The binder covers a mostly helical patch on the bacterial plasmid maintenance system killer protein, where nonpolar side chains lie among glutamates, arginines and a glutamine. It is an 89-residue minibinder that meets this surface with its first and third helices and its C-terminal tail. All structures and outcomes here are computed, so calling a design stronger or weaker describes its predicted interface and rests on no experiment.

The target sequence is: MIENFKDRRLKRLYERADRSKIQADLVDKVERILARLEQALVIEDMDLPGYRLHSLKGDLKGFWSVSISGNWRVIFRFENGKARDVEMIDYH

The starting binder is: MILTPAERRQVRREIRSAYRRLKFAAFIALRSYREEPNPARLRAYRRAQRILRELARWIRSGAAEGAEGVLARAQRTIDRLAGFLLAGQ

Structure prediction before any mutation:
Amino acid sequence: MIENFKDRRLKRLYERADRSKIQADLVDKVERILARLEQALVIEDMDLPGYRLHSLKGDLKGFWSVSISGNWRVIFRFENGKARDVEMIDYH
Amino acid sequence: MILTPAERRQVRREIRSAYRRLKFAAFIALRSYREEPNPARLRAYRRAQRILRELARWIRSGAAEGAEGVLARAQRTIDRLAGFLLAGQ
Repeated sequence: MIENFKDRRLKRLYERADRSKIQADLVDKVERILARLEQALVIEDMDLPGYRLHSLKGDLKGFWSVSISGNWRVIFRFENGKARDVEMIDYH
Repeated sequence: MILTPAERRQVRREIRSAYRRLKFAAFIALRSYREEPNPARLRAYRRAQRILRELARWIRSGAAEGAEGVLARAQRTIDRLAGFLLAGQ
């Protein structure tokens, strides 16, 4: 279950179906990732082919990452079936 | 059944959460339906719209007692709509 967003683009997509703040070639995959994340009970539920699920280190310690496309990622904290601080980043 | 103030606040949070989550699932389902029309997807979307109207009435009324039925129906509908989307992956 998604508890909150750090990213206003994702919040607008989630709450208002506003796709206009996200690149057109990314937005369909972003919606699918958010739909999966909403249903996830354990972090392994996000371990799908092509998602490249992994934990982050350094300044982003405590975050998980899944791939959108290219270098674009959805990052989030996940504990007790809840996703927090959900954000999309261009991570290179 | 009479709820404590704390229990009432928790149920009220669950109602708002169910509304938000079902609304998102319905937005995605409508887009999926437009791309690949399917009677089962349309029926699930229509059910979601009915339940959203029920939840909106619960939100406006400030009530909490007896919400178990609408919350259970909302969750089942969310799961069904998510099933349509995720089966396409």

Each round makes one or more swaps in the template, the best design so far. Swapped residues always belong to the binder.

What follows from Ile28→Leu and Gln89→Asp, when Ile28 in helix 1 rests against target Glu31 and Gln89 in the tail lies against target Arg32? The variant is predicted to bind far better and becomes the template. Leu28 still touches Glu31, while Asp89 forms salt bridges with target Arg32 and Arg36, and binder Leu86 gains a backbone hydrogen bond to that same Arg36. Pairing an acid with these arginines is a plausible benefit, though the swaps are not tested separately.

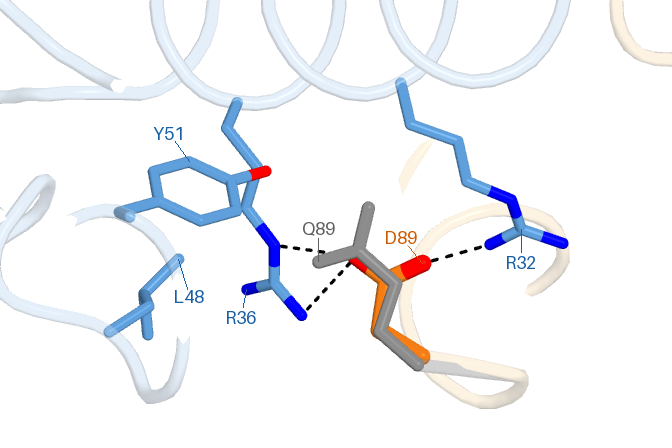
Gln89→Asp is shown with the old side chain in gray, the new one in orange, and target Arg32, Arg36, Leu48 and Tyr51 in blue. These views use one predicted model apiece and draw its polar contacts as dashes; a bond that most other predictions lack is treated as absent in the text.

Binder Arg21, in helix 1, touches target Met1 and forms a salt bridge with target Glu38. How does Arg21→Glu fare? It is expected to be a much weaker binder, and no reliable bound arrangement emerges. Reversing the charge probably turns attraction to Glu38 into repulsion.

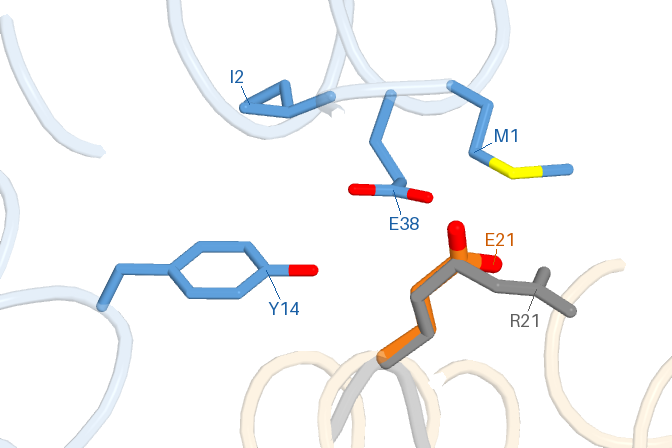
Arg21→Glu is shown beside target Met1, Tyr14 and Glu38.

What happens with Arg20→Val and Phe24→Leu? In helix 1, Arg20 only grazes target Tyr14 and Glu15, whereas Phe24 nestles against target Tyr14, Leu34 and Ala35. Predicted binding is far worse, and the binder cannot be placed with confidence. Leucine is nonpolar but may be too small to cover this patch as the ring does, although the swap at position 20 could also contribute.

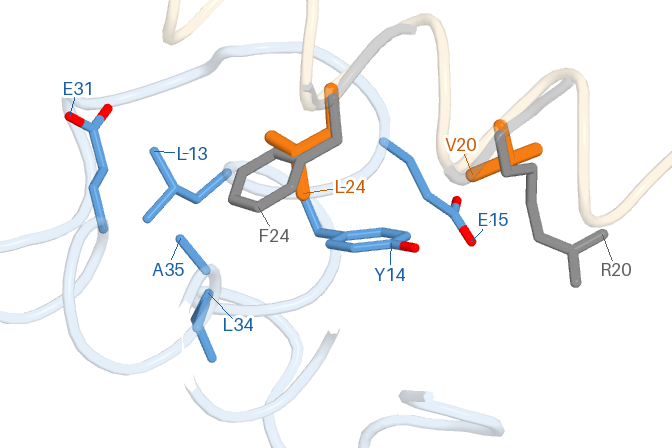
Phe24→Leu and Arg20→Val appear with target Tyr14, Glu15, Leu34 and Ala35.

Further along helix 1, Arg31 makes salt bridges with target Asp28 and Glu31 while lying against the like-charged target Arg19. What if Arg31→Tyr accompanies Phe24→Val at the nonpolar patch? A much weaker binder is expected, with no dependable model of the complex. Valine has less reach than phenylalanine and tyrosine cannot make salt bridges, so either loss could be responsible.

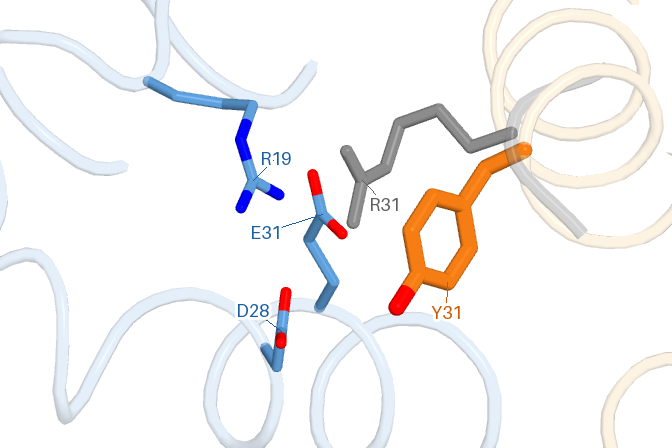
Arg31→Tyr is drawn with target Arg19, Asp28 and Glu31.

How does the template respond to Phe27→Ile and Asp89→Asn, given that Phe27 in helix 1 touches target Ala17 and Asp89 pairs with target Arg32 and Arg36? This design is predicted to bind worse. Ile27 still reaches Ala17, but Asn89 has only a backbone hydrogen bond to Arg32, and binder Arg31 loses its bridge to target Asp28. Asparagine resembles aspartate without the charge, which suggests that charge matters in the tail, though Ile27 may share the blame.

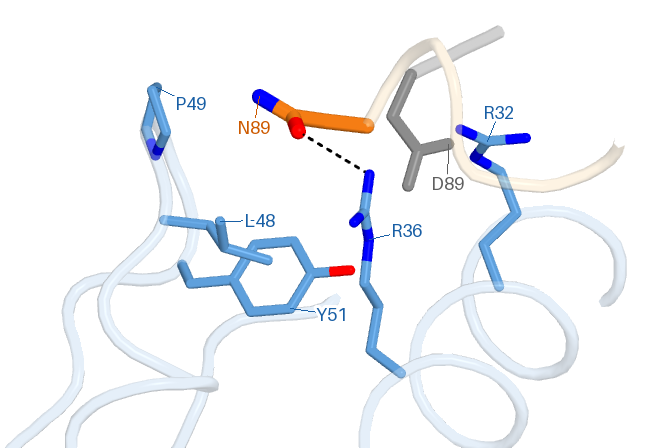
Asp89→Asn is shown near target Arg32, Arg36 and Leu48.

What does Phe24→Asn do alone, replacing the ring that lies on target Tyr14, Leu34 and Ala35? The result is expected to be a far weaker binder, and its position on the target is uncertain. This round isolates position 24: a small polar amide seems a poor substitute for a broad hydrophobic face.

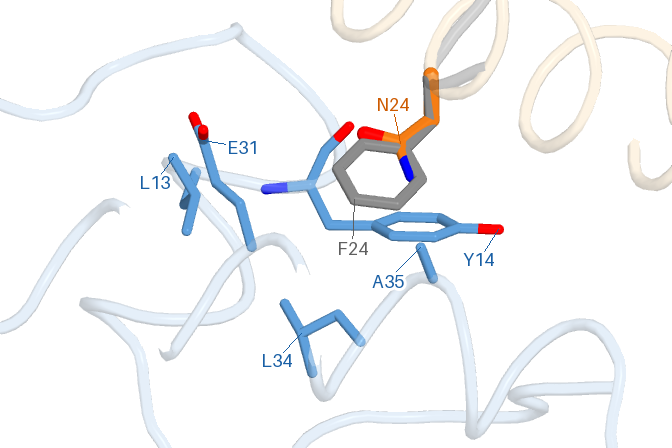
Phe24→Asn appears among target Tyr14, Leu34 and Ala35.

In helix 1, Ser17 brushes target Met1, Arg21 pairs with target Glu38, and Phe27 touches target Ala17. What comes of Ser17→Phe, Arg21→Phe and Phe27→Pro together? The prediction is for much worse binding. Phe17 lies on target Met1 and Glu38, and Phe21 on target Ala35, Glu38 and Gln39, while Pro27 makes no lasting contact. Binder Arg20 now pairs with Glu38, but several contacts elsewhere disappear. The new rings apparently cannot offset the loss of Arg21, the tendency of proline to disrupt a helix, or both.

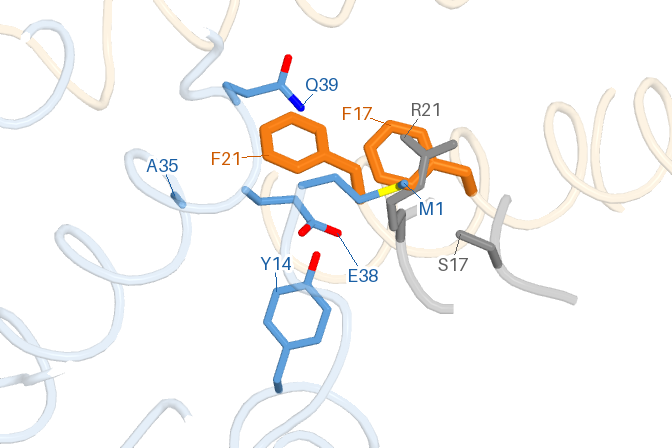
Arg21→Phe and Ser17→Phe are drawn with target Met1, Ala35, Glu38 and Gln39.

Leu86, in helix 3, sits against target Ala35 and Arg36, with a backbone hydrogen bond to the latter. How does Leu86→Glu fare alongside Arg31→Tyr, which replaces the partner of target Asp28 and Glu31? The pair is predicted to bind far worse, yielding no trustworthy complex. Burying a charge beside Ala35 is probably costly even with an arginine nearby, and removing the salt bridges at position 31 may add to the cost.

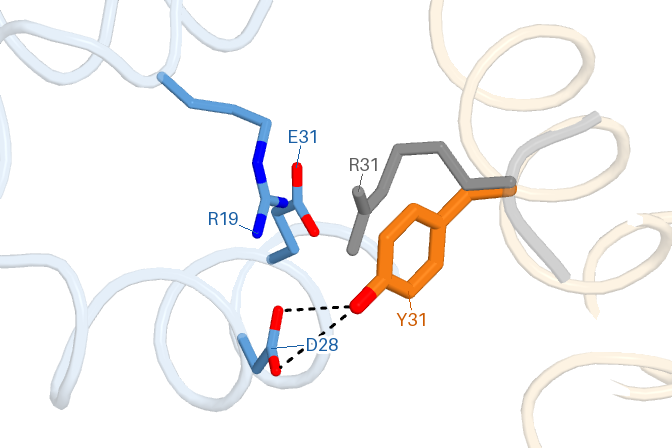
Arg31→Tyr is shown facing target Arg19, Asp28 and Glu31.

And what of Leu86→Gln by itself, at that same contact with target Ala35 and Arg36? It too is expected to be a much weaker binder, with no convincing placement. Because glutamine is neutral, the likely problem is the loss of hydrophobic surface at position 86.

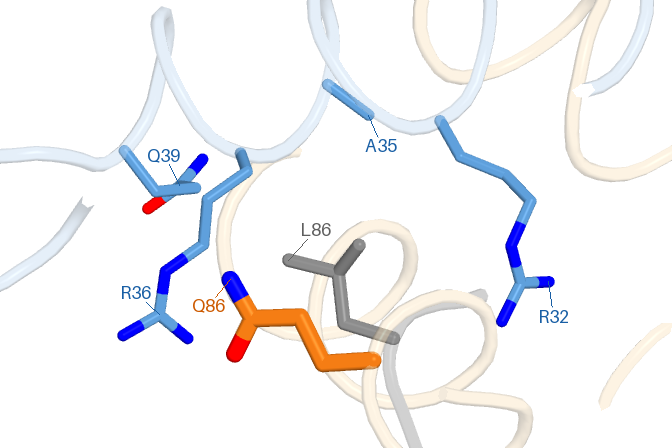
Leu86→Gln appears with target Arg32, Ala35, Arg36 and Gln39.

Ala25 in binder helix 1 makes no consistent contact with the target. What does Ala25→Phe bring? This variant is predicted to bind far better and is carried forward as the template. The ring reaches target Ala35, Glu38 and Gln39. It probably fills space that alanine leaves empty, covering a methyl group and the carbon stems of the polar side chains.

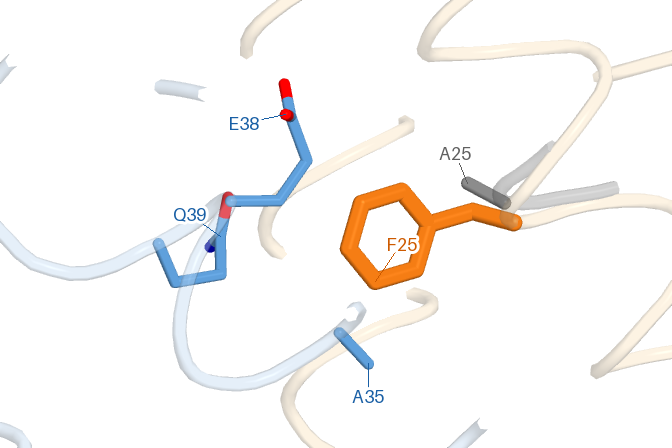
Ala25→Phe is drawn beside target Ala35, Glu38 and Gln39.

With Phe25 now on target Ala35, Glu38 and Gln39, what is the effect of Phe25→Lys plus Tyr33→Gln, at a helix 1 position with no regular target partner? Binding is predicted to be much worse. Lys25 retains only the Gln39 contact, and Gln33 stays out of the interface. Binder Asp89 picks up target Leu48, but binder Leu86 loses its hydrogen bond to target Arg36. Lysine makes no salt bridge with Glu38 and probably covers the site less well than a ring, though an indirect effect of Gln33 remains possible.

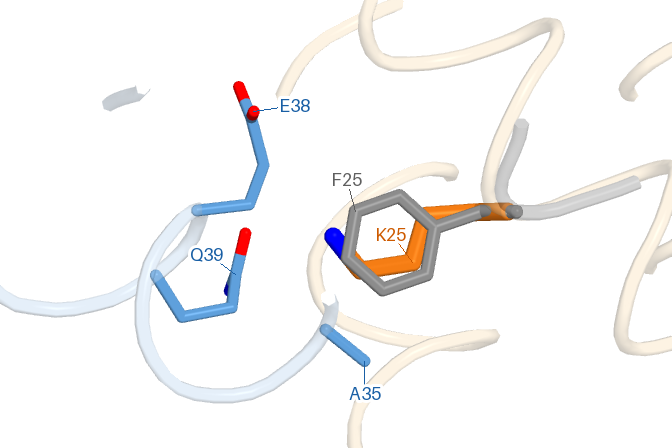
Phe25→Lys is shown with target Ala35, Glu38 and Gln39.

What results from Phe24→Val, at the patch of target Tyr14, Leu34 and Ala35, combined with Gln75→Phe, at a helix 3 position lacking stable target contact? A far weaker binder is predicted, and the complex is too uncertain to describe. Phe75 cannot be cleared, but the result fits every other replacement of Phe24 and suggests that the neighboring Phe25 does not stand in for it.

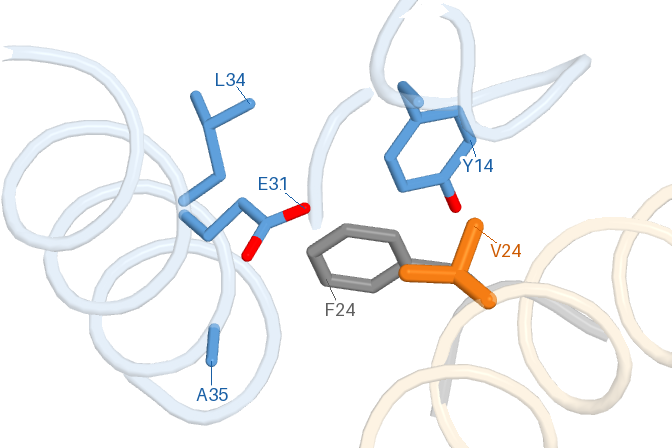
Phe24→Val appears beside target Tyr14, Leu34 and Ala35.

How do Phe25→Tyr and Leu28→Ile compare with the template, where Phe25 covers target Ala35, Glu38 and Gln39 and Leu28 touches target Glu31? The variant is expected to be a weaker binder. Tyr25 hydrogen bonds to Glu38, Gln39 and the backbone of Ala35, while Ile28 stays on Glu31. New hydrogen bonds may merely replace bonds to water, and isoleucine suits a helix less well than leucine, but the contacts alone do not explain the decline.

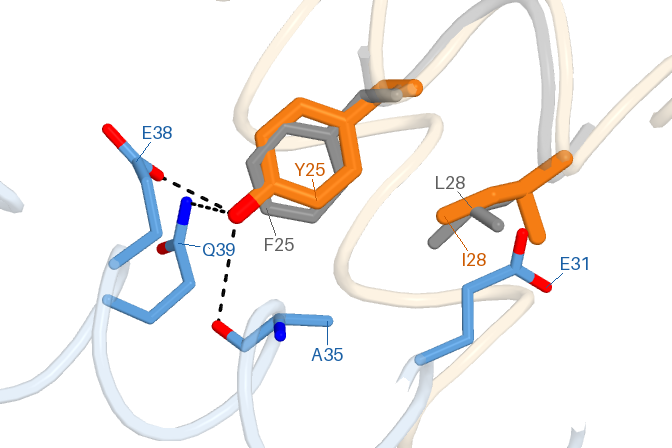
Phe25→Tyr and Leu28→Ile are drawn with target Glu31, Ala35, Glu38 and Gln39.

Leu85, in helix 3, has a backbone hydrogen bond to target Arg32. What if the same Phe25→Tyr comes with Leu85→Tyr instead? Predicted binding is about unchanged, so the template stays. Tyr25 keeps the ring's contacts and bonds to the backbone of target Ala35, while Tyr85 preserves its hydrogen bond and leans on Arg32 and Ala35. Tyrosine thus seems tolerable at position 25, casting some suspicion on Ile28 in the previous round, unless the present swaps cancel each other.

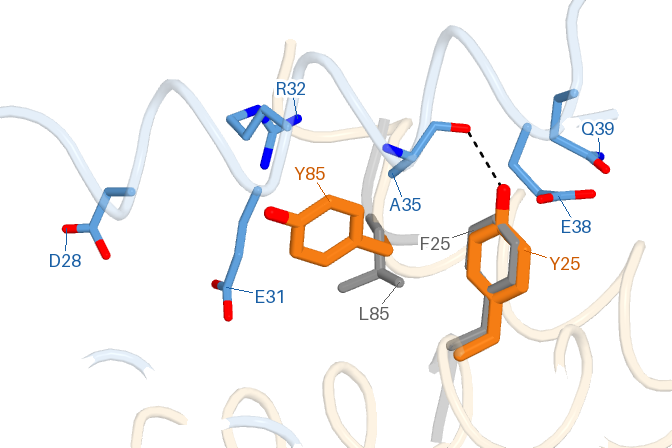
Phe25→Tyr and Leu85→Tyr are shown near target Arg32, Ala35, Glu38 and Gln39.

What do Phe27→Asn, Ser32→Gln and Leu86→Phe do together? Beforehand, Phe27 touches target Arg16 and Ala17, Ser32 in helix 1 has no persistent partner, and Leu86 meets target Ala35 and Arg36. The design is expected to be a stronger binder, and all three swaps enter the template. Asn27 keeps the Ala17 contact, Gln32 remains unengaged, and Phe86 spans target Ala35, Arg36 and Gln39, without the earlier backbone hydrogen bond. Broader hydrophobic coverage at position 86 is a reasonable explanation, but no variant isolates it.

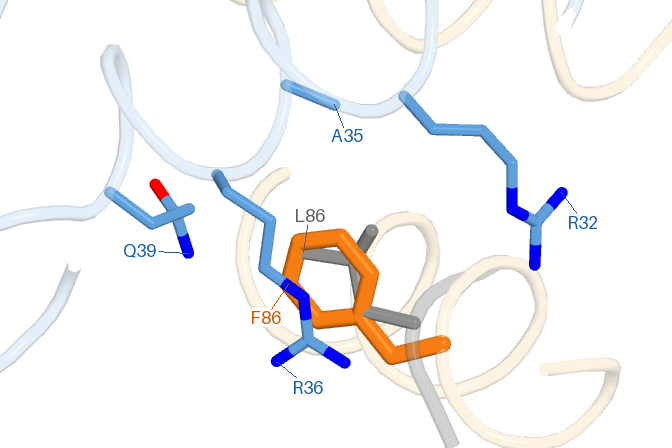
Leu86→Phe appears against target Arg32, Ala35, Arg36 and Gln39.

Binder Arg20 skims target Tyr14, and Ala82 in helix 3 rests on target Gln39. Where do Arg20→Tyr and Ala82→Gly lead? The variant is predicted to bind far worse. Tyr20 settles on target Glu15, Gly82 scarcely reaches Gln39, and helix 1 loses contacts with target Met1, Ala17 and Arg19. Glycine may loosen helix 3, or tyrosine may shift the seating of helix 1.

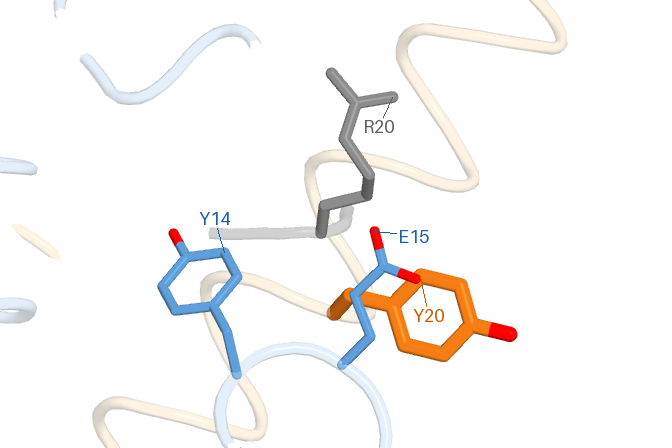
Arg20→Tyr is drawn with target Tyr14 and Glu15.

How does Asp79→Lys turn out, given that Asp79 in helix 3 hydrogen bonds to target Gln39? A weaker binder is expected. Lys79 makes only glancing contact with Gln39, and binder Asp89 loses its salt bridge to target Arg36. Aspartate can accept a hydrogen bond from the glutamine amide, whereas the charged end of lysine cannot, which probably accounts for part of the loss.

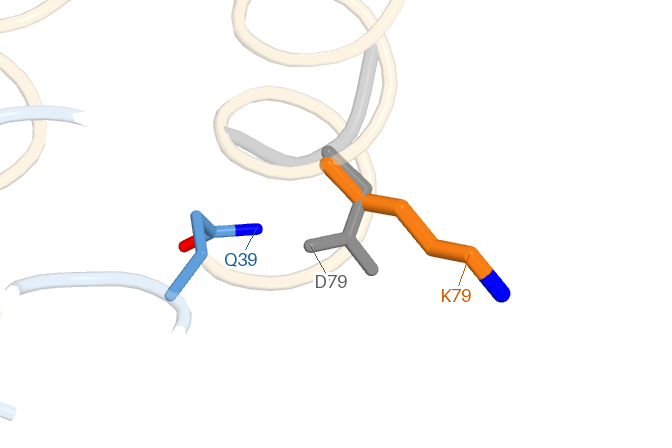
Asp79→Lys is shown next to target Gln39.

What about Arg20→Val with Leu85→Gln, where Arg20 lightly touches target Tyr14 and Leu85 has its backbone hydrogen bond to target Arg32? This combination is predicted to bind worse. Val20 sits against Tyr14, but Gln85 has no sustained target contact. Since both leucine and tyrosine support the bond at position 85, a bulky, largely nonpolar side chain may hold that backbone in place, though Val20 could also matter.

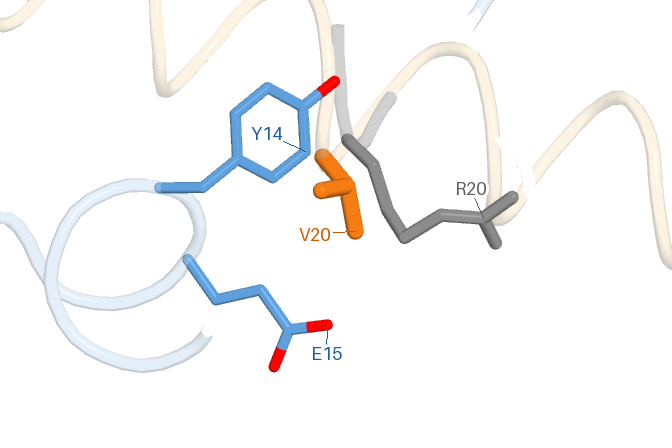
Arg20→Val appears beside target Tyr14 and Glu15.

In helix 1, Lys23 just reaches target Glu15 and Leu28 lies on target Glu31. What is the effect of Lys23→Leu and Leu28→Tyr? The design is expected to be a weaker binder. Leu23 remains at the margin near Glu15, while Tyr28 spreads over target Glu31, Arg32 and Ala35. These contacts offer no clear explanation, and they show that touching more of the target need not improve a prediction.

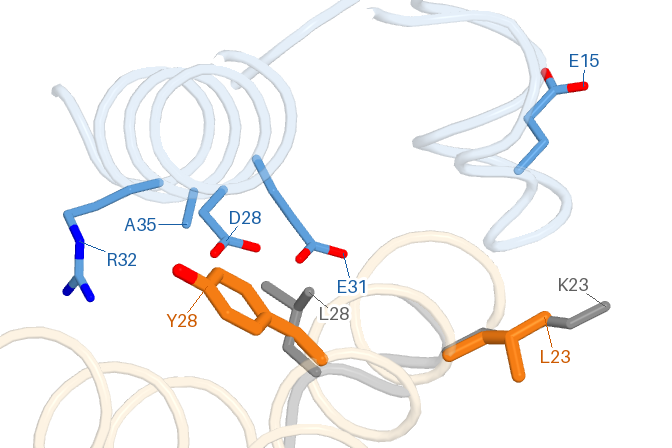
Leu28→Tyr and Lys23→Leu are drawn with target Glu15, Glu31, Arg32 and Ala35.

The best design overall carries Ala25→Phe, Phe27→Asn, Ile28→Leu, Ser32→Gln, Leu86→Phe and Gln89→Asp. It is predicted to bind far better than the starting binder, and its interface is modelled with confidence.

Its sequence is: MILTPAERRQVRREIRSAYRRLKFFANLALRQYREEPNPARLRAYRRAQRILRELARWIRSGAAEGAEGVLARAQRTIDRLAGFLFAGD

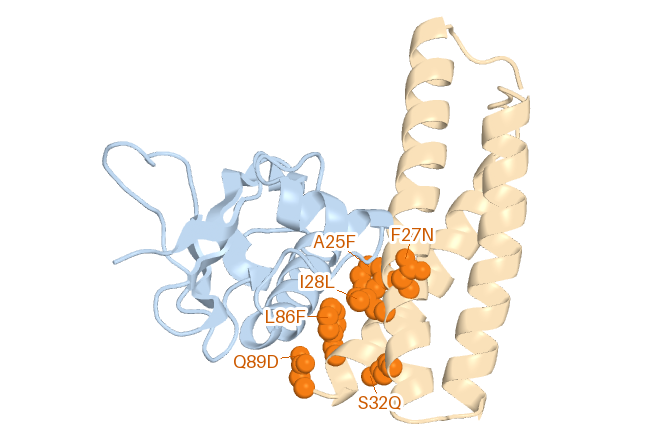
The whole final complex is shown with the target in pale blue, the binder in pale orange, and side chains that differ from the start as orange spheres.

For this target, the predictions favor a hydrophobic, aromatic center built around target Ala35. Binder Phe24 extends it toward target Tyr14 and Leu34, Phe25 toward target Glu38 and Gln39, and Phe86 toward target Arg36 and Gln39. Tyrosine appears acceptable at position 25, and leucine is workable at 86.

Around that center, they favor matched polar partners: binder Arg21 for target Glu38, Asp79 for target Gln39, and Asp89 for target Arg32 and Arg36. Binder Arg31 opposite target Glu31 also looks worth keeping, as do binder Leu28, Ala82 and Leu85, although the evidence for these and for Asp89 comes from combined swaps. Position 27 does not appear to need a ring.

The predictions disfavor smaller or polar replacements for Phe24, polar side chains at 86, and charge reversals at 21 or 79. With less certainty, they also argue against lysine at 25, a neutral residue at 89, and proline or glycine within the contacting helices.